A helical minibinder against a bacterial (2Fe-2S) ferredoxin domain-containing protein

Target sequence: MAKQCTRLLVCTKGKHCSANDGPSVLKKLRRTIERCELDQFFKVKKSGCLGYCRYAPVISVESYGFYYGKVRESDCQEIIERHLAKKKPLKRLLLPSKKSK

Starting binder, 70 residues: SEEEEEEAIQARYFDEMYDVHARLLDRTGSSDEAARKFRRFKRAMRRHYRRYPNDRRAARRFMRRFVREN

A model of the two together, with the target as the first chain:
Amino acid sequence: MAKQCTRLLVCTKGKHCSANDGPSVLKKLRRTIERCELDQFFKVKKSGCLGYCRYAPVISVESYGFYYGKVRESDCQEIIERHLAKKKPLKRLLLPSKKSK
Amino acid sequence: SEEEEEEAIQARYFDEMYDVHARLLDRTGSSDEAARKFRRFKRAMRRHYRRYPNDRRAARRFMRRFVREN
Repeated sequence: MAKQCTRLLVCTKGKHCSANDGPSVLKKLRRTIERCELDQFFKVKKSGCLGYCRYAPVISVESYGFYYGKVRESDCQEIIERHLAKKKPLKRLLLPSKKSK
Repeated sequence: SEEEEEEAIQARYFDEMYDVHARLLDRTGSSDEAARKFRRFKRAMRRHYRRYPNDRRAARRFMRRFVREN
């Protein structure tokens, strides 16, 4: 059950993430998941730095290995709906993949 | 208990239930409406599961019918 959930990590620590409403985005994601009856399908966790500090707030979609940046509270519902519908990532927030170096 | 039954159903039919929720959202276009219908689905699914706890084919037919009719 937990292994099949979509895992979302939200950076809430460090100068940029805490200053750019990382905690507020975390709270909104959790409330959105609960309101939509999706607790059994999504897990949201706090995280430290994810390596994209200048794009804070940052969300890692850990299950699929990509990141969203400059996330606002108003984006949270669309993020959840896209992943529930198994559609492609929300491109307007999608960060470039991390490459070796 | 209802919580134990819900956990058992979730463990057995995770992918199918995920798909039910996704289809309800797609049909309604509303997260709130899909959530209300998904709560109704979970109640109906518990009732079905009590009667047919090991019949996966019947469970899948029930889930498809629920989405079609709601």

The site on the target combines a hydrophobic patch (C36, L38, F41, L84) with a polar rim (R35, E37, Q40, Q77, E81, K86) and the N-terminal loop around Q4. The binder covers it mainly with helices 2 and 3. Nothing here was measured: all structures and effects on binding come from a prediction model. Each mutant is built on the best design so far and compared with it, and substitutions always refer to the binder.

For F14Y/D32E/A35Y/R39A, predicted affinity is severely compromised. The model cannot place this mutant reliably, so only the old contacts offer clues. Binder F14 lies against target Q4, C5 and F41, while binder D32 and R39 form salt bridges with target R35 and E37. Alanine cannot keep the second bridge, and tyrosine may be too large where binder A35 meets target C36 and E37.

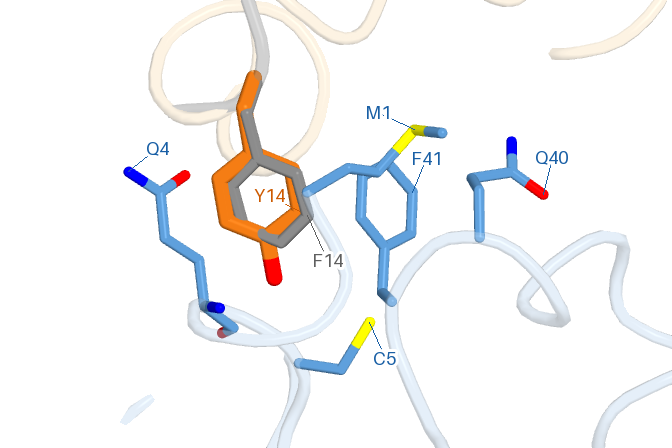
F14Y laid onto the earlier pose near target Q4, C5 and F41, with the old side chain gray, the new one orange and target residues blue. The close-ups each come from a single predicted structure, whose polar contacts are dashed; some don't hold up in repeat predictions, and the text doesn't count them.

With Y18R/F38M, the binder likely ranks below the starting design. Binder Y18 rests on target F41, L84 and K86 and hydrogen bonds to the H83 backbone. Arginine adds hydrogen bonds but gives up the packing on target L84 and brings a positive charge close to K86. Binder M38 only grazes target F41, which the phenylalanine covered. Extra hydrogen bonds apparently do not make up for two lost rings.

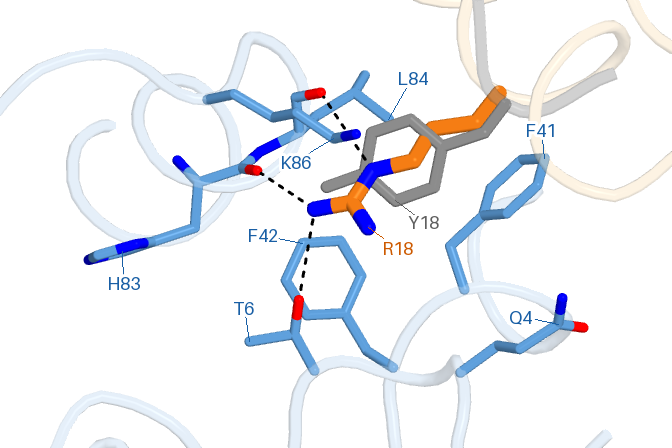
Y18R with target T6, F41, H83, L84 and K86.

The modelled interface of Y18F/K42E is far worse than the starting one, with no dependable pose. Binder position 18 loses its hydroxyl, and binder K42, the salt-bridge partner of target E37, becomes an acid. Repulsion from that glutamate is a plausible cause, though the two changes are not separated.

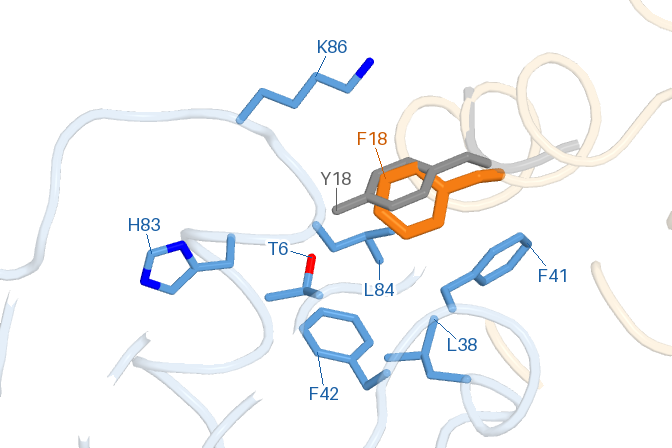
Y18F laid onto the earlier pose near target F41, H83, L84 and K86.

Against the target, F14V/D32E is predicted to perform far worse than the starting design. Again no convincing complex forms. Valine lacks the reach of binder F14 toward target C5 and F41, and glutamate keeps the charge facing target R35 but holds it one carbon farther out. Either could be responsible.

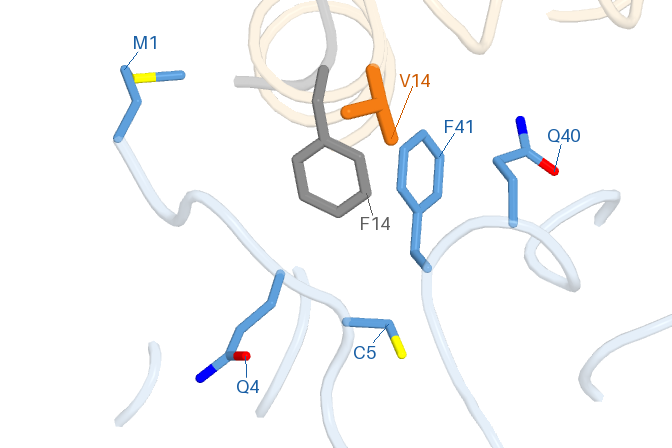
F14V with target Q4, C5 and F41.

In this model, A11I/F14R/S31K/A35I leaves the binder much worse at binding, and its placement is uncertain. Binder A11 has no stable contact to lose, but S31 hydrogen bonds to target Q77 and E81. The mutant adds two long cationic side chains and puts a branched one at closely packed binder position 35, where crowding is possible.

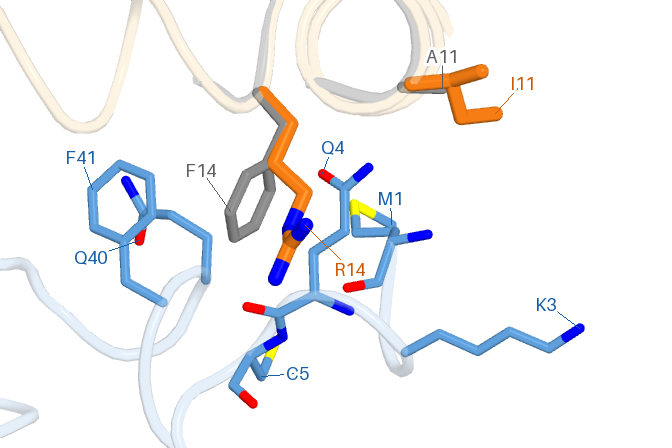
F14R and A11I laid onto the earlier pose near target K3, Q4, Q40 and F41.

The predicted affinity of F14N/S31L exceeds that of the starting design. Binder N14 trades the ring's packing for contact with target K3 and a hydrogen bond to the Q4 backbone, which binder D15 now also engages. Binder L31 gives up the serine's hydrogen bonds to lie against target C36, Q77 and E81. Binder M17 loosens from target F41, yet an amide beside exposed backbone and a leucine at the edge of the hydrophobic patch seem a better match overall. This mutant becomes the best design so far.

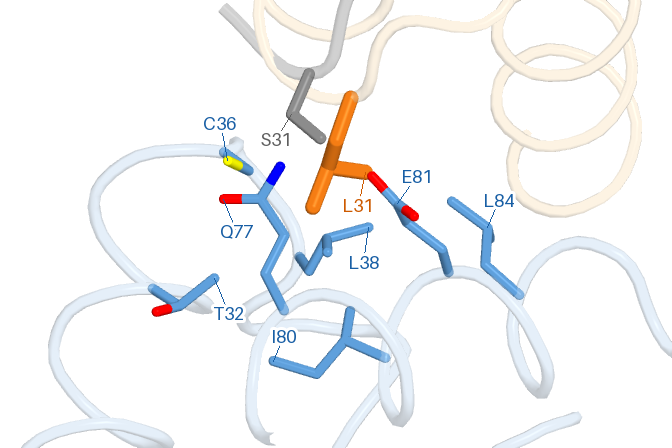
S31L with target C36, L38, Q77 and E81.

For Q10A/N14P/Y18F/D32F, computed affinity drops sharply. Proline at binder position 14 cannot donate a hydrogen bond to the target Q4 backbone and may distort the helix. Binder F32 touches target C36 but forfeits the salt bridge to R35, and the bridge from binder D19 to target K86 also goes. Binder A10 hardly reaches target Q40, while F18 keeps the tyrosine's packing without its hydrogen bond. The lost polar anchors are the likeliest explanation.

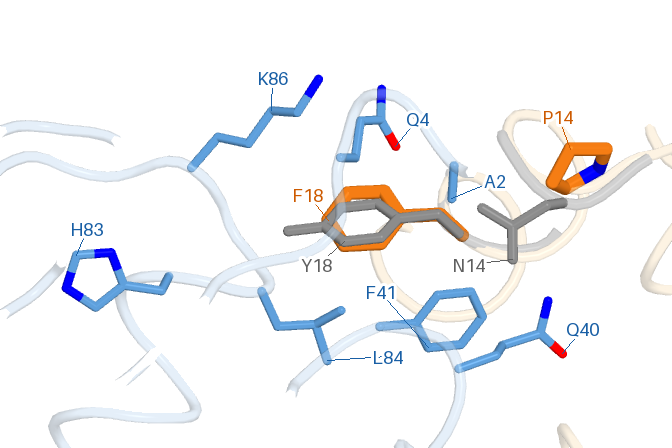
Y18F and N14P with target A2, Q4, F41, L84 and K86.

With D15Q/Y18K/A35D/R39F, the binder likely ranks far below the best design so far, and no pose is trustworthy. Lysine replaces the binder's central ring beside target K86, and binder position 15 lengthens next to the target Q4 backbone. Near target E37, the binder gains an acid and loses an arginine. Both charge changes look unfavorable.

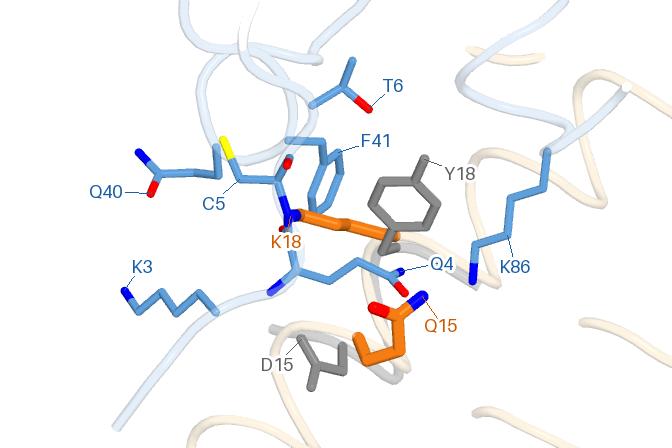
Y18K and D15Q laid onto the earlier pose near target Q4, F41 and K86.

The modelled interface of Q10A/D15N/M17Y/Y18F is better than that of the best design so far. Binder N15 hydrogen bonds to the backbone of both target A2 and Q4, and binder Y17 restores packing on target F41. The backbone of binder A10 and residue N14 each gain a hydrogen bond to target Q40. Binder F18 retains the tyrosine's packing partners, so the hydroxyl appears dispensable. Q10A and Y18F are evidently tolerated, although no single substitution can take the credit. All four are carried forward.

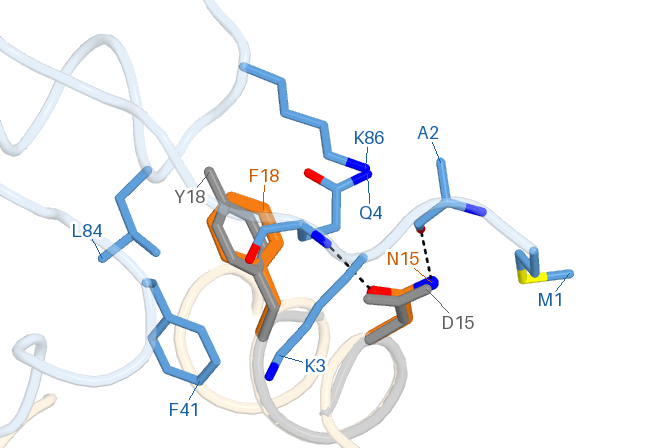
Y18F and D15N with target A2, Q4, F41, L84 and K86.

Against the target, F18Y/D19S/H21N/A35L is predicted to perform far worse than the best design so far. The pose shifts. Binder H21 hydrogen bonds to the target C36 backbone and packs on E37, L38 and L84; asparagine keeps backbone bonding but not that packing. Binder S19 cannot form the salt bridge to target K86, Y18 slides off target L84, and L35 meets target R35 and C36. Since tyrosine sat well at 18 in earlier designs, the other changes are the stronger suspects.

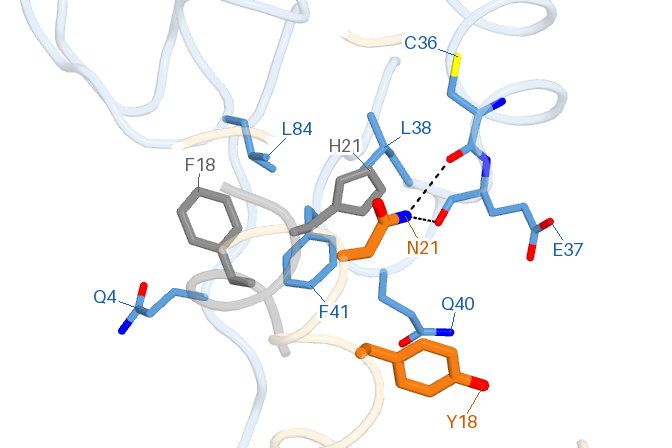
H21N and F18Y with target C36, E37, L38, F41 and L84.

In this model, F18L/D19Q/F38I/R39K leaves the binder worse at binding. Of the four target residues under binder F18, leucine reaches only F41, and binder I38 loses F41 altogether. Binder Q19 and K39 fail to keep the salt bridges to target K86 and E37, and N14 lets go of the target's N-terminal loop. Even conservative replacements seem to lack the necessary shape or reach.

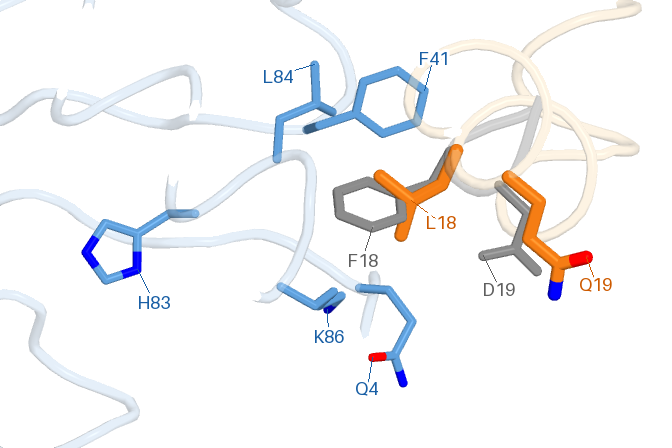
F18L and D19Q with target Q4, F41, L84 and K86.

The predicted affinity of N15F/Y17M/A22V/L25F trails that of the best design so far. Binder M17, V22 and F25 keep their predecessors' packing on target F41, L84 and E81. Binder F15 still touches target Q4 but cannot make the amide's two backbone hydrogen bonds, and the bond from binder A10 to target Q40 disappears. Those losses probably matter most.

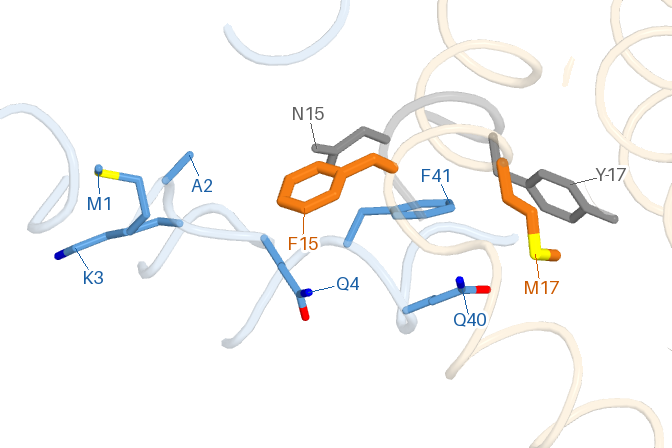
N15F and Y17M with target A2, Q4, Q40 and F41.

For A11R/L25F/A35L/F38W, modelled affinity is heavily compromised. Binder R11 finds no lasting partner. Binder F25 moves from target E81 toward C36 and L38, L35 lies against target C36 and E37, and W38 leaves target F41 while hydrogen bonding to E37. Binder N14 also loses the target Q4 backbone, which suggests that added bulk at one end unseats the other.

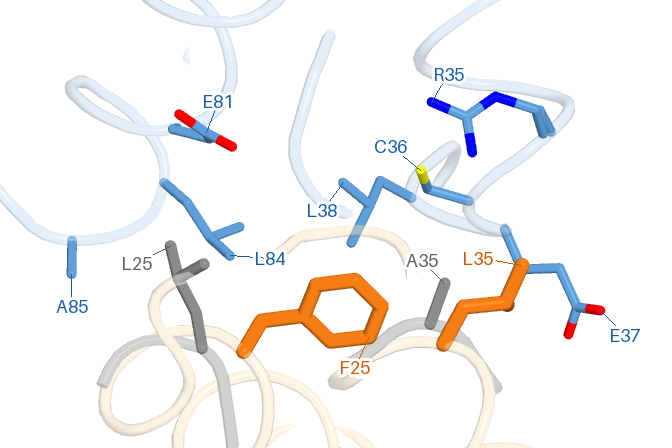
L25F and A35L with target C36, E37, L38, E81 and L84.

With F18L/L25V/L31Y/D32W, the binder likely ranks far below the best design so far. Binder L18 covers less than the ring did, V25 no longer reaches target E81 or L84, and Y31 keeps only target E81 of the leucine's partners. Binder W32 lies against target R35 but cannot form a salt bridge. The interface thins in several places at once.

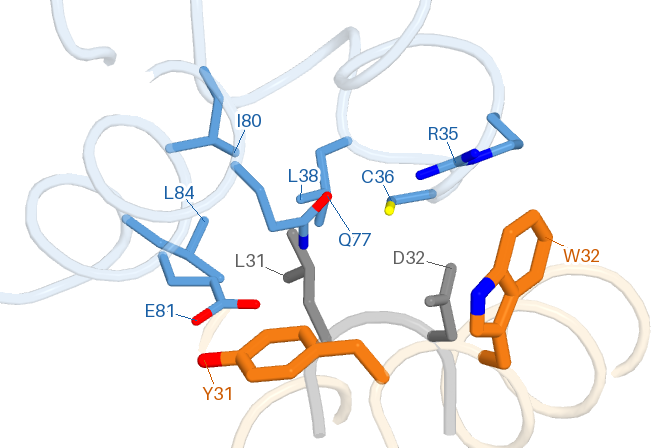
L31Y and D32W with target R35, C36, Q77 and E81.

The computed interface of H21T/A22L/F38Q/K42A is far worse than that of the best design so far. The binder docks differently, with T21 and Q38 hydrogen bonding to target E81 and L22 moving from target L84 to C36 and L38. Gone are the histidine's bond to the target C36 backbone, the ring on F41 and the lysine's bridge to E37. Together these plausibly set the original orientation.

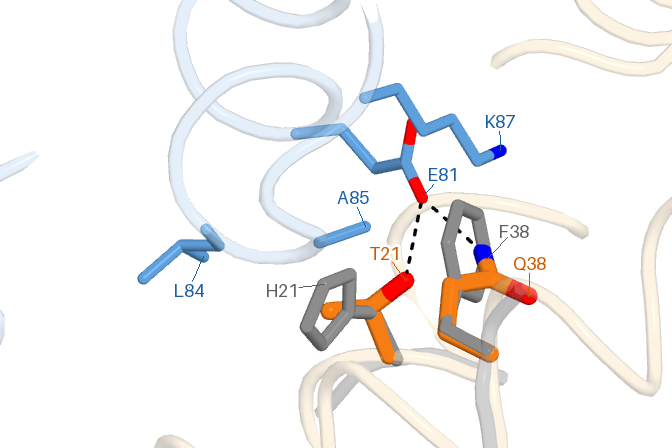
H21T and F38Q with target E81, L84 and A85, the old binder laid onto the new pose.

Against the target, L25Y/L31F is predicted to perform worse than the best design so far. Locally it gains: binder Y25 hydrogen bonds to target E81, and F31 extends to target I80 and L84. Farther away, binder N14 loses target Q40 and N15 stops packing on target Q4. The larger rings may tilt the binder, but the contacts do not clearly explain the result.

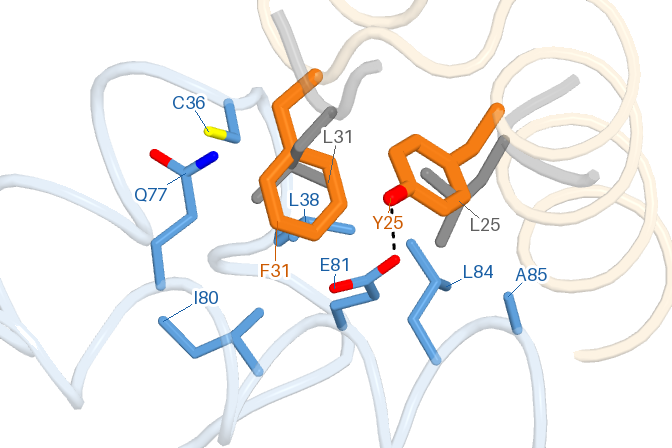
L31F and L25Y with target C36, Q77, I80, E81 and L84.

In this model, E2P/L25H/A35G/F38H leaves the binder better at binding. Binder H25 keeps the leucine's packing on target E81 and L84 and adds a hydrogen bond to E81, using a smaller ring than tyrosine. Binder H38 stays on target F41, G35 only brushes target C36 and E37, and P2 has no stable target contact. Binder L31 now reaches target L38, perhaps because smaller neighbors let helix 3 settle. The group is carried forward, with individual contributions unresolved.

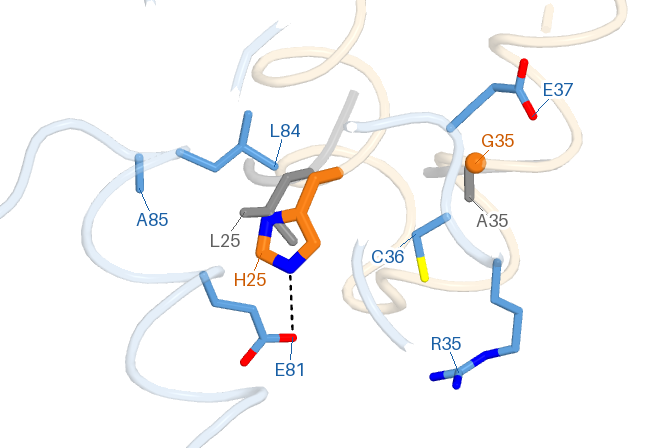
L25H and A35G with target C36, E37, E81 and L84.

The predicted affinity of A11E/N14E/A22K/L31T falls far short of the best design so far, and the model finds no reliable complex. Glutamate at binder position 14 lacks the amide donor suited to the target Q4 backbone, while position 11 has little contact to lose. Lysine at binder position 22 puts a charge against target L84, and threonine is probably too short to replace L31 on target C36 and L38.

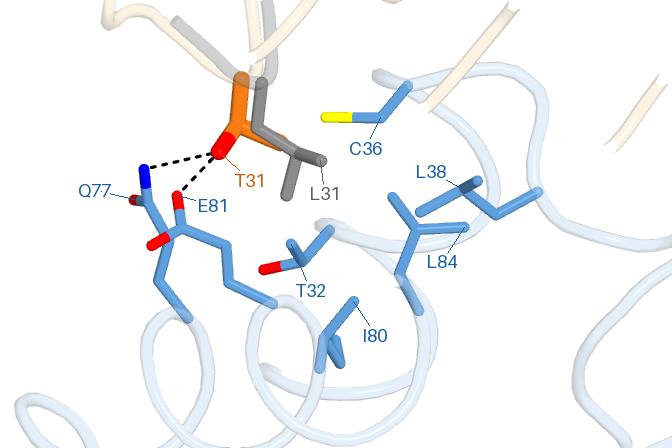
L31T with target C36, L38, Q77 and E81.

For N14F/N15G, predicted affinity is reduced. The restored binder F14 packs broadly on target A2 through C5 and F41, but G15 makes almost no contact and both asparagines' hydrogen bonds vanish. This loop appears to reward backbone hydrogen bonding over nonpolar coverage.

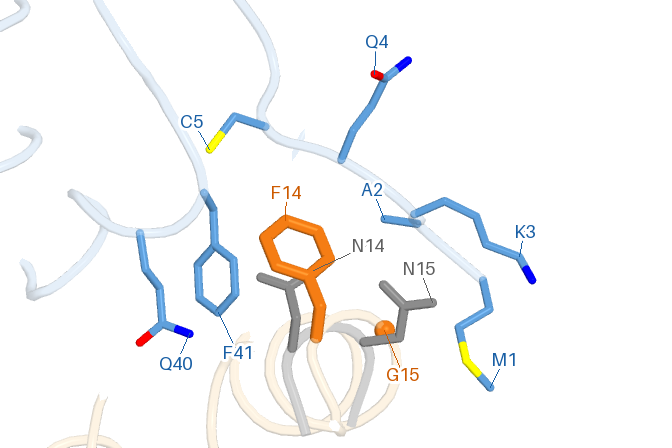
N14F and N15G with target A2, K3, Q4, C5 and F41.

The best design overall carries E2P/Q10A/F14N/D15N/M17Y/Y18F/L25H/S31L/A35G/F38H. It is predicted to bind far better than the starting design, with a confidently modelled interface.

Final binder sequence: SPEEEEEAIAARYNNEYFDVHARLHDRTGSLDEAGRKHRRFKRAMRRHYRRYPNDRRAARRFMRRFVREN

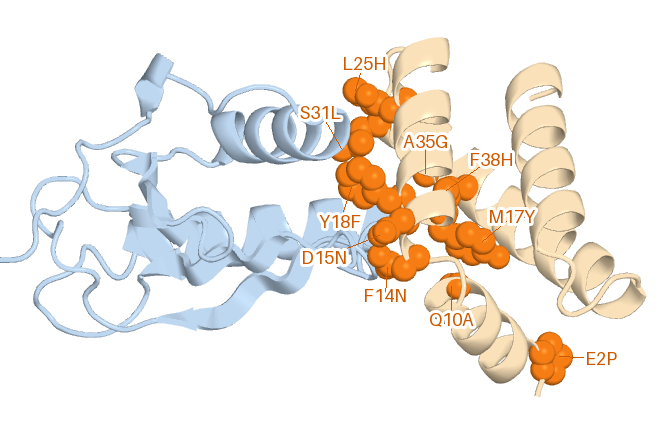
The final complex, with the target pale blue, the binder pale orange and side chains that differ from the start as orange spheres.

The predictions favor a ring-rich core with polar anchors around it, though each preference is inferred from substitutions made in groups. Binder F18 spans target F41 and L84, with Y17 and H38 also on F41. Binder H21 covers target L38 and L84 while bonding to the C36 backbone, and H25 and L31 cover the edge by target E81. Asparagines at binder positions 14 and 15 suit the target's N-terminal backbone. Binder D19, D32, R39 and K42 supply charges complementary to target K86, R35 and E37. The predictions favor keeping binder positions 22 and 35 small, and avoiding positive or aliphatic residues at 18, large rings at 31, acids near target E37, and changes that break the rim's salt bridges.